# Mutating a nanobody against an anti-sigma factor antagonist

The target is an anti-sigma factor antagonist from Bacillota.

Target sequence: MEFKLESKNTDEFLVLYPMGELDVYNTKKFKEKSIKLYEKDKKDILFDCKELEYLDSTGLGSLIYILKEVEKNDNKIVIENLNPQIMKLFKITKLEDMFEIRG

Starting nanobody, numbered sequentially along the chain: QVQLQESGGGLVQAGGSLRLSCAASGFIVNKDFSGWYRQAPGKEREFVAWILSSGTQKYADSVKGRFTISRDNAKNTVYLQMNSLKPEDTAVYYCARFMVISGALLSYWGQGTQVTVSS

Co-folded model of the target and the binder:
Amino acid sequence: MEFKLESKNTDEFLVLYPMGELDVYNTKKFKEKSIKLYEKDKKDILFDCKELEYLDSTGLGSLIYILKEVEKNDNKIVIENLNPQIMKLFKITKLEDMFEIRG
Amino acid sequence: QVQLQESGGGLVQAGGSLRLSCAASGFIVNKDFSGWYRQAPGKEREFVAWILSSGTQKYADSVKGRFTISRDNAKNTVYLQMNSLKPEDTAVYYCARFMVISGALLSYWGQGTQVTVSS
């Protein structure tokens, strides 16, 4: 599936839906669009990863970059619906200490 | 066959320094984490540090400020500079690489190199 990013605002969150494979070919665009959307209202971000199929070190770096930007305004990032293999990567690398991970 | 080979371990006095190297052989696509883990006798293997292709780094709290991870992509080698060593840093140090391919987490580990810090 070609990578896509959809968005929705709720009262509490900017909800972002990364879909497909987040890798070197699309991480710049993903990062820039995410920050542009965040800057409009500066809410906490919820990443709903139900349709996220692949994530490499470049994609993880972009998530960390976004986290550092939102933390400047005392916001947080919540991540939901990681597939089991990506969840294993988060655990062994201790990324679960940086993001709020929900099932 | 992908293999990771650590080197640079040894015996050092407290307060000293060591530099570990992890050379990779075989083809490893630089798509995931390169990191260092350690295991002291009678303990579980614990995270020490990782580095992403972007240069982003993470350290365990116990080594932050004392250890520095780096990489040389031309040599396919990852380094761990360990300064201000303490006896509690005594462990076997493993380099590791992790990637997710085709929905599976692939883990590659070196055989380990012993670091012993005497008081």
């Amino acid at each position: 599936m070609e990578f896509k990013l959809e968005s929705k605002n709720t009262d509490e969150f900017l909800v972002l839906y990364p879909m497909g494979e987040l890798d070197v070919y699309n991480t710049k665009k993903f990062k820039e669009k995410s920050i542009k959307l965040y800057e409009k209202d500066k809410k906490d971000i919820l990443f709903d990863c139900k349709e996220l199929e692949y994530l490499d070190s470049t994609g993880l770096g972009s998530l960390i970059y976004i986290l550092k930007e939102v933390e400047k305004n005392d916001n947080k990032i919540v991540i939901e619906n990681l597939n089991p293999q990506i969840m294993k990567l988060f655990k062994i690398t201790k990324l679960e200490d940086m993001f709020e991970i929900r099932g | 066959q992908v293999q990771l080979q650590e080197s640079g371990g040894g015996l050092v006095q407290a307060g000293g320094s060591l530099r570990l190297s992890c050379a990779a052989s075989g083809f490893i696509v630089n798509k995931d984490f390169s990191g260092w883990y350690r295991q002291a006798p009678g303990k579980e293997r614990e995270f020490v540090a990782w580095i992403l292709s972007s240069g982003t780094q993470k350290y365990a709290d116990s080594v932050k400020g004392r250890f520095t991870i780096s990489r040389d992509n031309a040599k396919n080698t990852v380094y761990l500079q360990m300064n201000s060593l303490k006896p509690e840093d005594t462990a076997v140090y493993y380099c590791a690489r992790f990637m997710v391919i085709s929905g599976a987490l692939l883990s590659y580990w070196g055989q380990g190199t012993q670091v012993t810090v005497s008081s």

All structures and effects on binding are a prediction model's informed guesses, not measurements.

## Round 1: L105E

In the binder's CDR3, Leu105 rests against target Gln85, Lys88 and Leu89, its backbone hydrogen-bonded to Gln85. What does glutamate do here?

Prediction: The effect on modelled binding is negative. No reliable pose emerges, perhaps because a charge is costly to bury beside target Leu89.

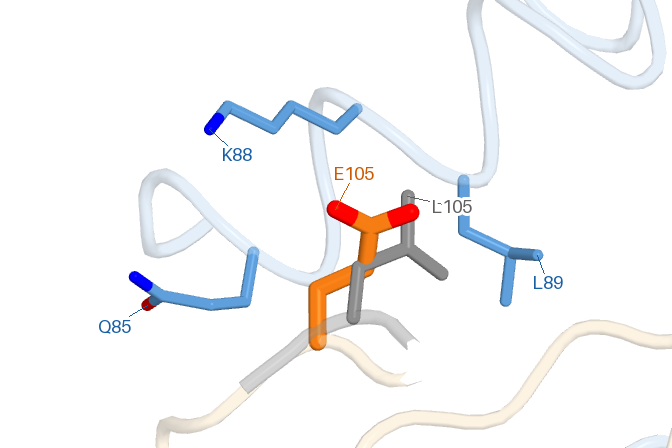
L105E near target Gln85, Lys88 and Leu89, with the old side chain gray, the new one orange and target residues blue. Dashes in these pictures mark polar contacts in a single prediction; the text follows the consensus of the predictions, so the two can differ.

## Round 2: T56Y/I101T

The binder's Thr56 (CDR2) touches target Ile64, while its Ile101 (CDR3) has no consistent contact. How do tyrosine and threonine compare?

Prediction: Predicted binding is much stronger, and this becomes the parent sequence. Tyr56 covers target Gly61, Ile64 and Tyr65, and the Thr101 backbone hydrogen-bonds to target Gln85. Either mutation, or both, could be responsible.

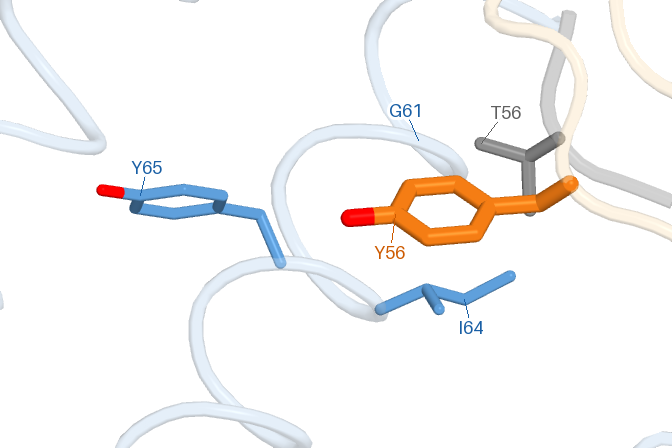
T56Y with target Gly61, Ile64 and Tyr65.

## Round 3: G103D

Gly103 in CDR3 only grazes target Gln85. Does aspartate make a difference?

Prediction: The mutation is predicted to improve binding and joins the parent sequence. Asp103 remains peripheral, while binder Tyr56 gains contact with target Lys68. The local contacts do not explain the benefit.

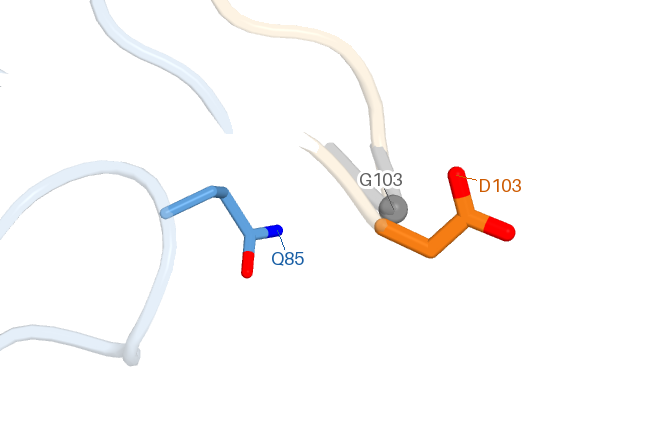
G103D beside target Gln85.

## Round 4: L105V

Binder Leu105 now lies against target Lys88 and Leu89. What happens with the shorter valine?

Prediction: The modelled interaction gets much weaker. Val105 touches target Gln85 and Lys88 but misses Leu89, and binder Trp109 loses target Ile92. Leucine's reach seems to matter.

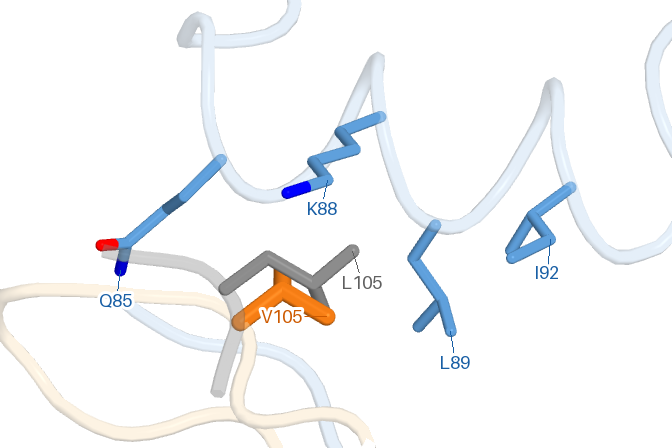
L105V with target Gln85, Lys88, Leu89 and Ile92.

## Round 5: W50R

Trp50 in CDR2 contacts target Ile64, Thr93 and Leu95 and hydrogen-bonds to the Thr93 backbone. How does arginine fare?

Prediction: It is predicted to be very harmful. Arg50 keeps the hydrogen bond but loses target Ile64. A flexible, charged chain is probably a poor substitute for a broad ring on this hydrophobic patch.

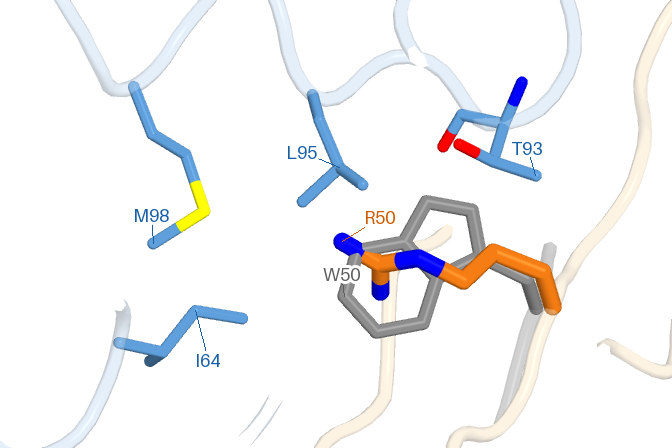
W50R with target Ile64, Thr93, Leu95 and Met98.

## Round 6: Y56I

Binder Tyr56 spans target Gly61, Ile64 and Lys68. What if isoleucine takes its place?

Prediction: Predicted binding is about the same, and the parent sequence stays. Ile56 touches only target Ile64, which binder Trp50 no longer contacts. An aromatic ring appears optional here.

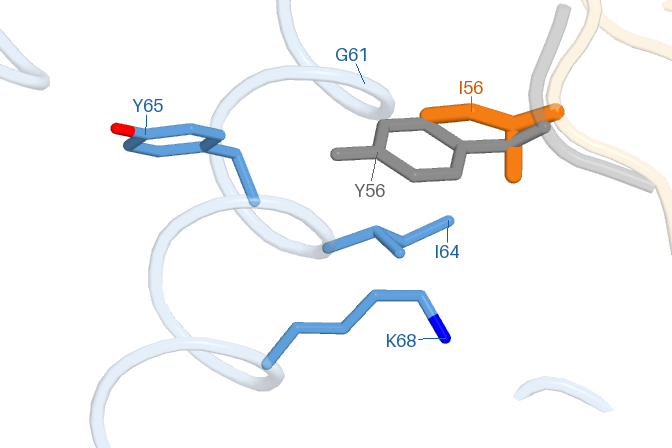
Y56I with target Gly61, Ile64, Tyr65 and Lys68.

## Round 7: L52F

Leu52 in CDR2 sits against target Leu60. What does phenylalanine bring?

Prediction: The predicted effect is strongly negative. Phe52 reaches target Ser57, Leu60, Ile64 and Leu95, but binder Tyr37, Trp50 and Tyr56 each lose a contact. The larger ring may prop the surfaces apart.

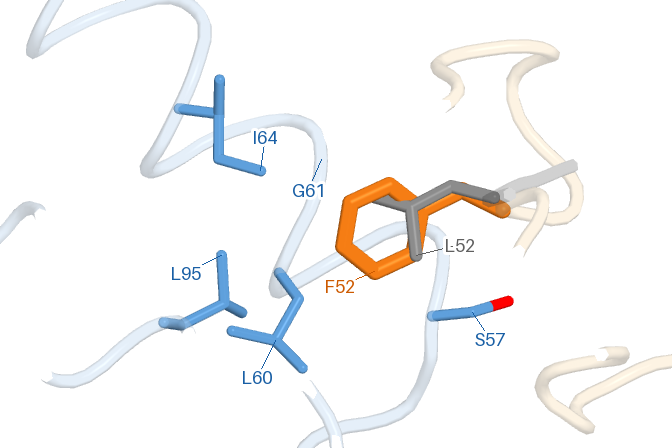
L52F among target Ser57, Leu60, Ile64 and Leu95.

## Round 8: F98W/L105N

In CDR3, Phe98 meets target Ile92, and Leu105 meets target Lys88 and Leu89. How do tryptophan and asparagine perform together?

Prediction: Predicted binding is far weaker. Trp98 adds target Leu89, while Asn105 trades both leucine contacts for packing and a hydrogen bond at target Gln85. Losing leucine is a plausible cause, given earlier rounds, but tryptophan may contribute.

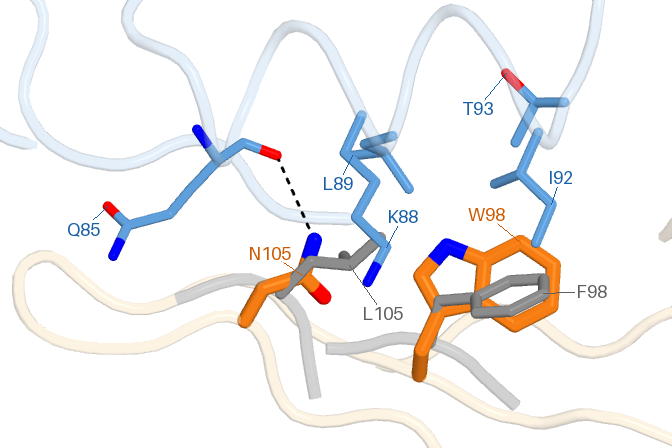
F98W/L105N with target Gln85, Lys88, Leu89 and Ile92.

## Round 9: Y56W

Binder Tyr56 lies along the target helix at Gly61, Ile64 and Lys68. Does a bigger ring change things?

Prediction: Tryptophan is predicted to be harmless, and the parent sequence keeps tyrosine. Trp56 adds contact with target Tyr65 and a hydrogen bond to the target's Gly61 backbone. Extra contacts need not mean a better design.

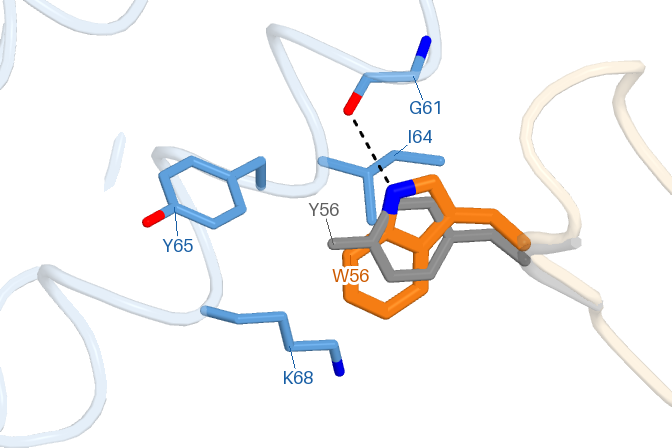
Y56W with target Gly61, Ile64, Tyr65 and Lys68.

## Round 10: K31D/F33I

In CDR1, Lys31 forms a salt bridge with target Asp56, and Phe33 touches target Asp56, Ser57, Leu60 and Leu89. What follows from aspartate and isoleucine?

Prediction: The pair is predicted to impair binding. Asp31 puts a like charge near target Asp56, and Ile33 retains only target Ser57 and Leu89. Repulsion is a likely cause, though this round cannot separate the mutations.

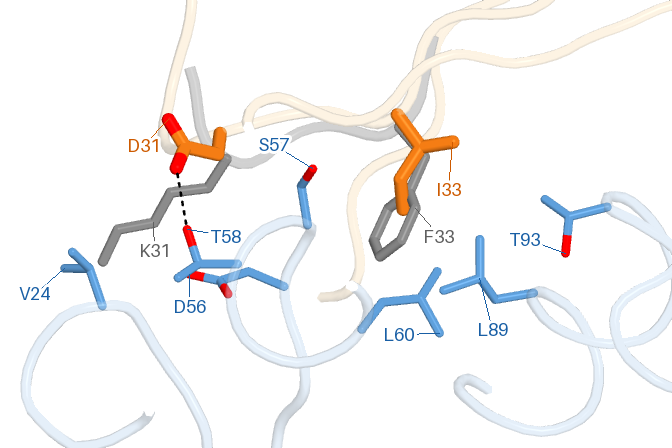
K31D/F33I with target Asp56, Ser57, Leu60 and Leu89.

## Round 11: K58E

Lys58 in CDR2 leans on target Lys94. What does reversing the binder's charge do?

Prediction: The modelled interaction gets weaker. Glu58 contacts target Met98 instead, and nearby target Asp97 may disfavor another acid.

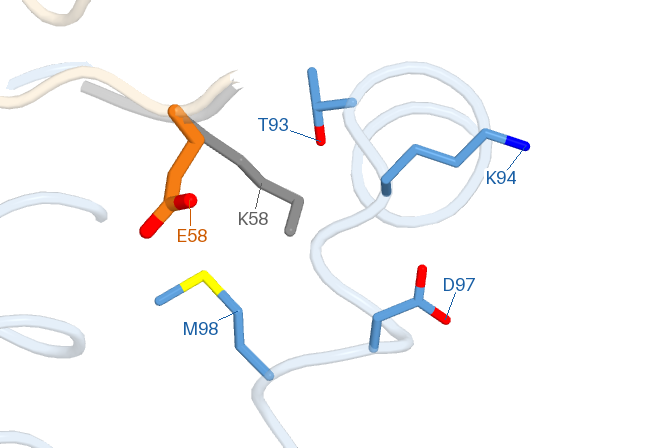
K58E near target Lys94, Asp97 and Met98.

## Round 12: Y56R

Binder Tyr56 contacts target Gly61, Ile64 and Lys68. How does arginine suit that surface?

Prediction: Predicted binding is much weaker, with no dependable pose. A positive charge probably sits badly beside the target's hydrophobic Ile64 and positive Lys68.

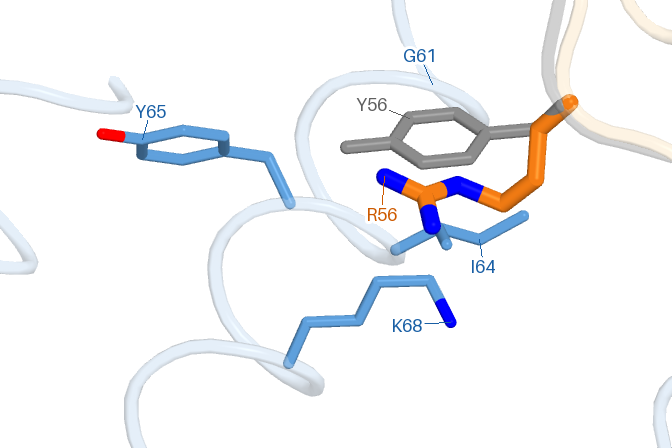
Y56R overlaid on the parent's pose, with target Gly61, Ile64, Tyr65 and Lys68.

## Round 13: S102L

Ser102 in CDR3 hydrogen-bonds through its backbone to target Gln85. What does leucine change?

Prediction: The predicted effect is neutral, and serine stays. Leu102 adds contact with target Glu53 and keeps the hydrogen bond, which presumably depends little on the side chain.

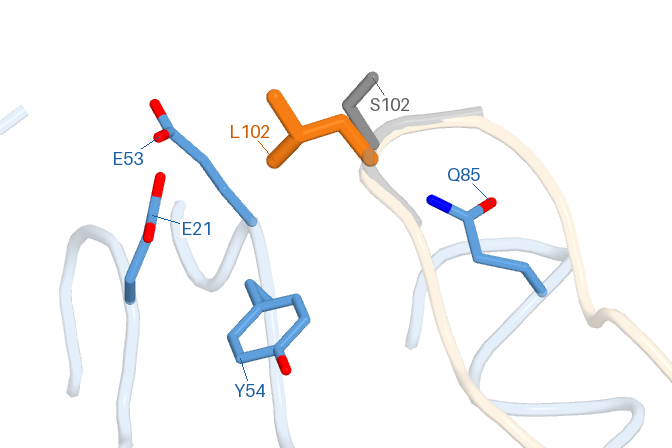
S102L near target Glu53, Tyr54 and Gln85.

## Round 14: F33I

Binder Phe33 touches target Asp56, Ser57, Leu60 and Leu89. What does isoleucine do alone?

Prediction: It is predicted to be helpful and enters the parent sequence. Ile33 contacts only target Ser57 and Leu89, so the gain may reflect an easier fit. This points to K31D as the liability in round 10.

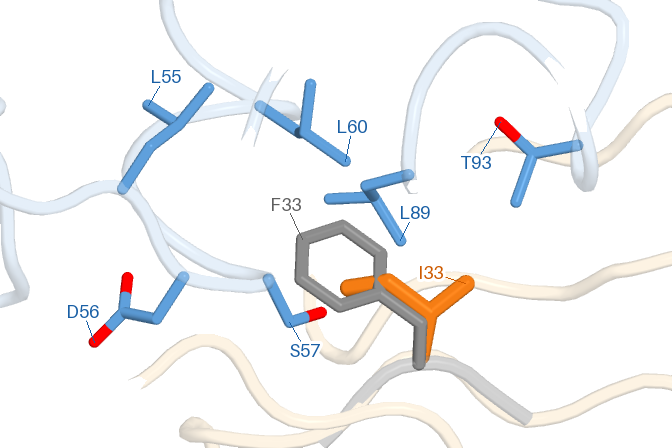
F33I with target Asp56, Ser57, Leu60 and Leu89.

## Round 15: D103N

Binder Asp103 just brushes target Gln85. How does uncharged asparagine compare?

Prediction: Predicted binding is essentially unchanged, and aspartate remains. Asn103 is equally peripheral, suggesting that the gain over glycine does not require a charge.

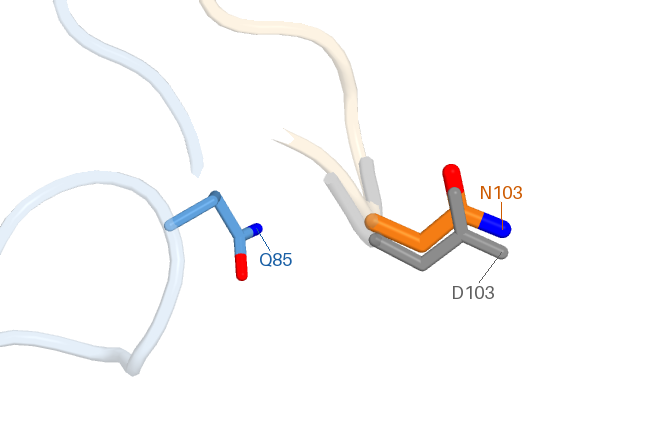
D103N beside target Gln85.

## Round 16: Y56V/A104I

Binder Tyr56 now covers target Gly61, Ile64 and Tyr65, while Ala104 in CDR3 skims target Gln85. What about valine and isoleucine?

Prediction: The predicted effect is negative. Val56 holds only target Ile64, Ile104 stays marginal, and binder Thr101 and Ser102 lose their hydrogen bonds to target Gln85. Valine may be too small, or Ile104 may shift the loop.

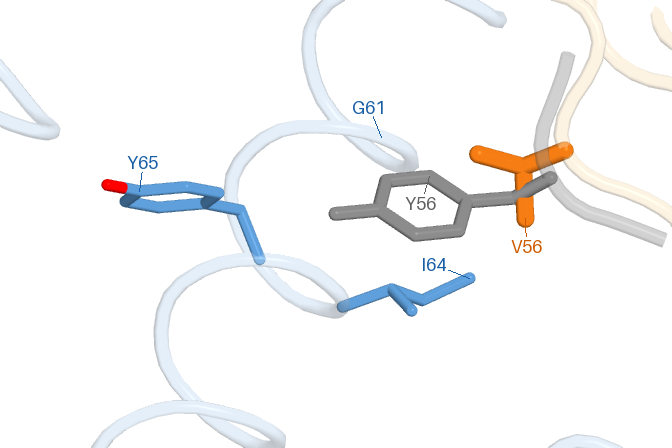
Y56V with target Gly61, Ile64 and Tyr65.

## Round 17: K31D/Y56I

Binder Lys31 now only grazes target Tyr54, Asp56 and Ser57, while binder Tyr56 covers target Gly61, Ile64 and Tyr65. How do aspartate and isoleucine combine?

Prediction: Together they are predicted to impair binding severely. Asp31 hydrogen-bonds to target Ser57 but sits near target Asp56, and Ile56 touches only target Gly61. Y56I is neutral in an earlier parent sequence, so repulsion seems the likelier cause.

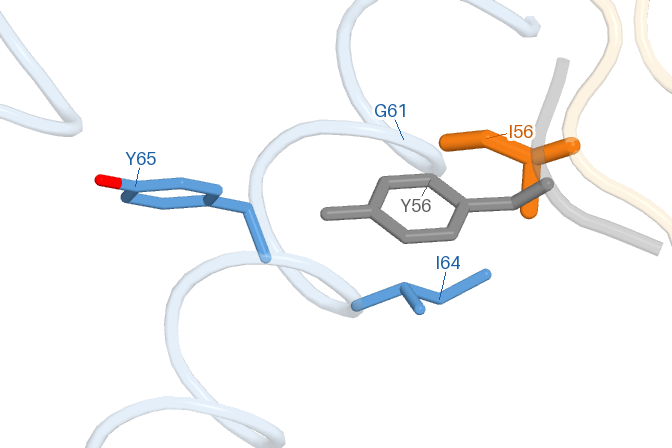
Y56I with target Gly61, Ile64 and Tyr65.

## Round 18: Y56K/L105V

Binder Tyr56 meets target Gly61, Ile64 and Tyr65, and binder Leu105 meets target Lys88 and Leu89. What happens with lysine and valine?

Prediction: The modelled interaction gets far weaker, and the pose is uncertain. L105V is already costly alone, and lysine may share arginine's difficulty at position 56.

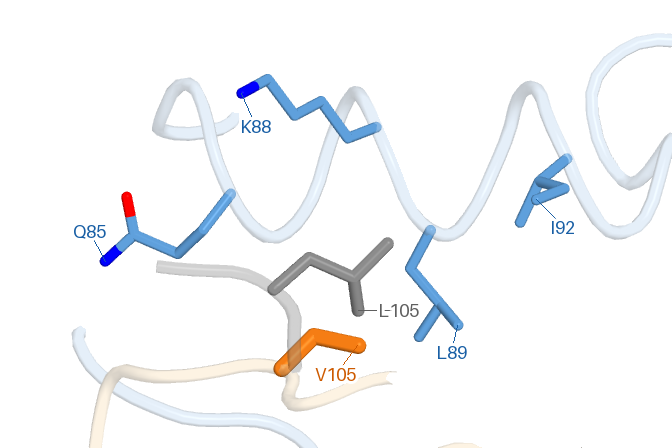
L105V overlaid on the parent's pose, with target Gln85, Lys88, Leu89 and Ile92.

## Round 19: I33E/A104L

Binder Ile33 rests on target Ser57 and Leu89, while binder Ala104 hardly reaches target Gln85. How do glutamate and leucine fare?

Prediction: The pair is predicted to be very harmful, leaving no trustworthy pose. Burying an acid near target Leu89 could explain this, though Leu104 may also contribute.

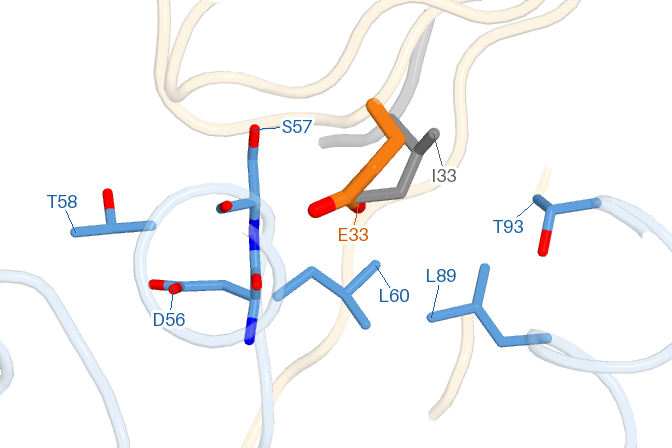
I33E overlaid on the parent's pose, with target Asp56, Ser57, Leu60 and Leu89.

## The resulting sequence

The best design carries F33I/T56Y/I101T/G103D. Its predicted binding is much stronger than the starting nanobody's, and its interface is modelled with confidence.

Final sequence: QVQLQESGGGLVQAGGSLRLSCAASGFIVNKDISGWYRQAPGKEREFVAWILSSGYQKYADSVKGRFTISRDNAKNTVYLQMNSLKPEDTAVYYCARFMVTSDALLSYWGQGTQVTVSS

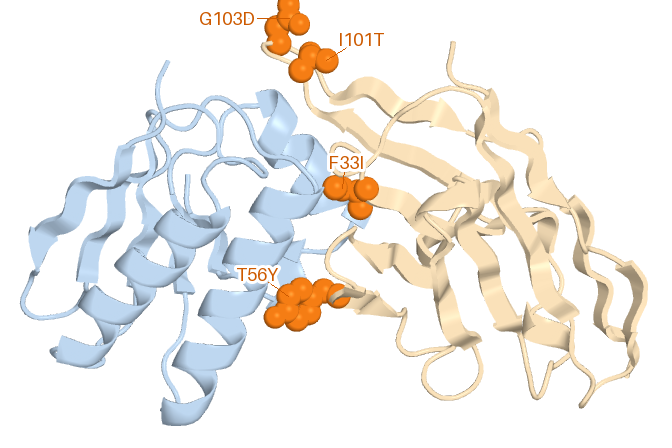
The final complex, with the target pale blue, the binder pale orange and mutated side chains as orange spheres.

## What this target wants from a binder

The predictions favor well-sized hydrophobic side chains against the target's helices. Binder Trp50 covers target Ile64, Thr93 and Leu95, and binder Leu52 meets target Leu60. The binder's Ile33, Phe98, Val100 and Leu105 gather around target Leu89, while framework Tyr37 and Trp109 meet target Ile92.

At binder position 56, they favor a sizeable uncharged residue, with tyrosine, tryptophan and isoleucine comparable. Toward the edges, they favor lysine at binder positions 31 and 58, near target Asp56 and Asp97, and aspartate or asparagine over glycine at 103.

They disfavor acids at binder positions 31, 58, 105 and probably 33, and arginine at 50 or 56. Size matters too: leucine is preferred to the larger phenylalanine at 52 and to the shorter valine at 105.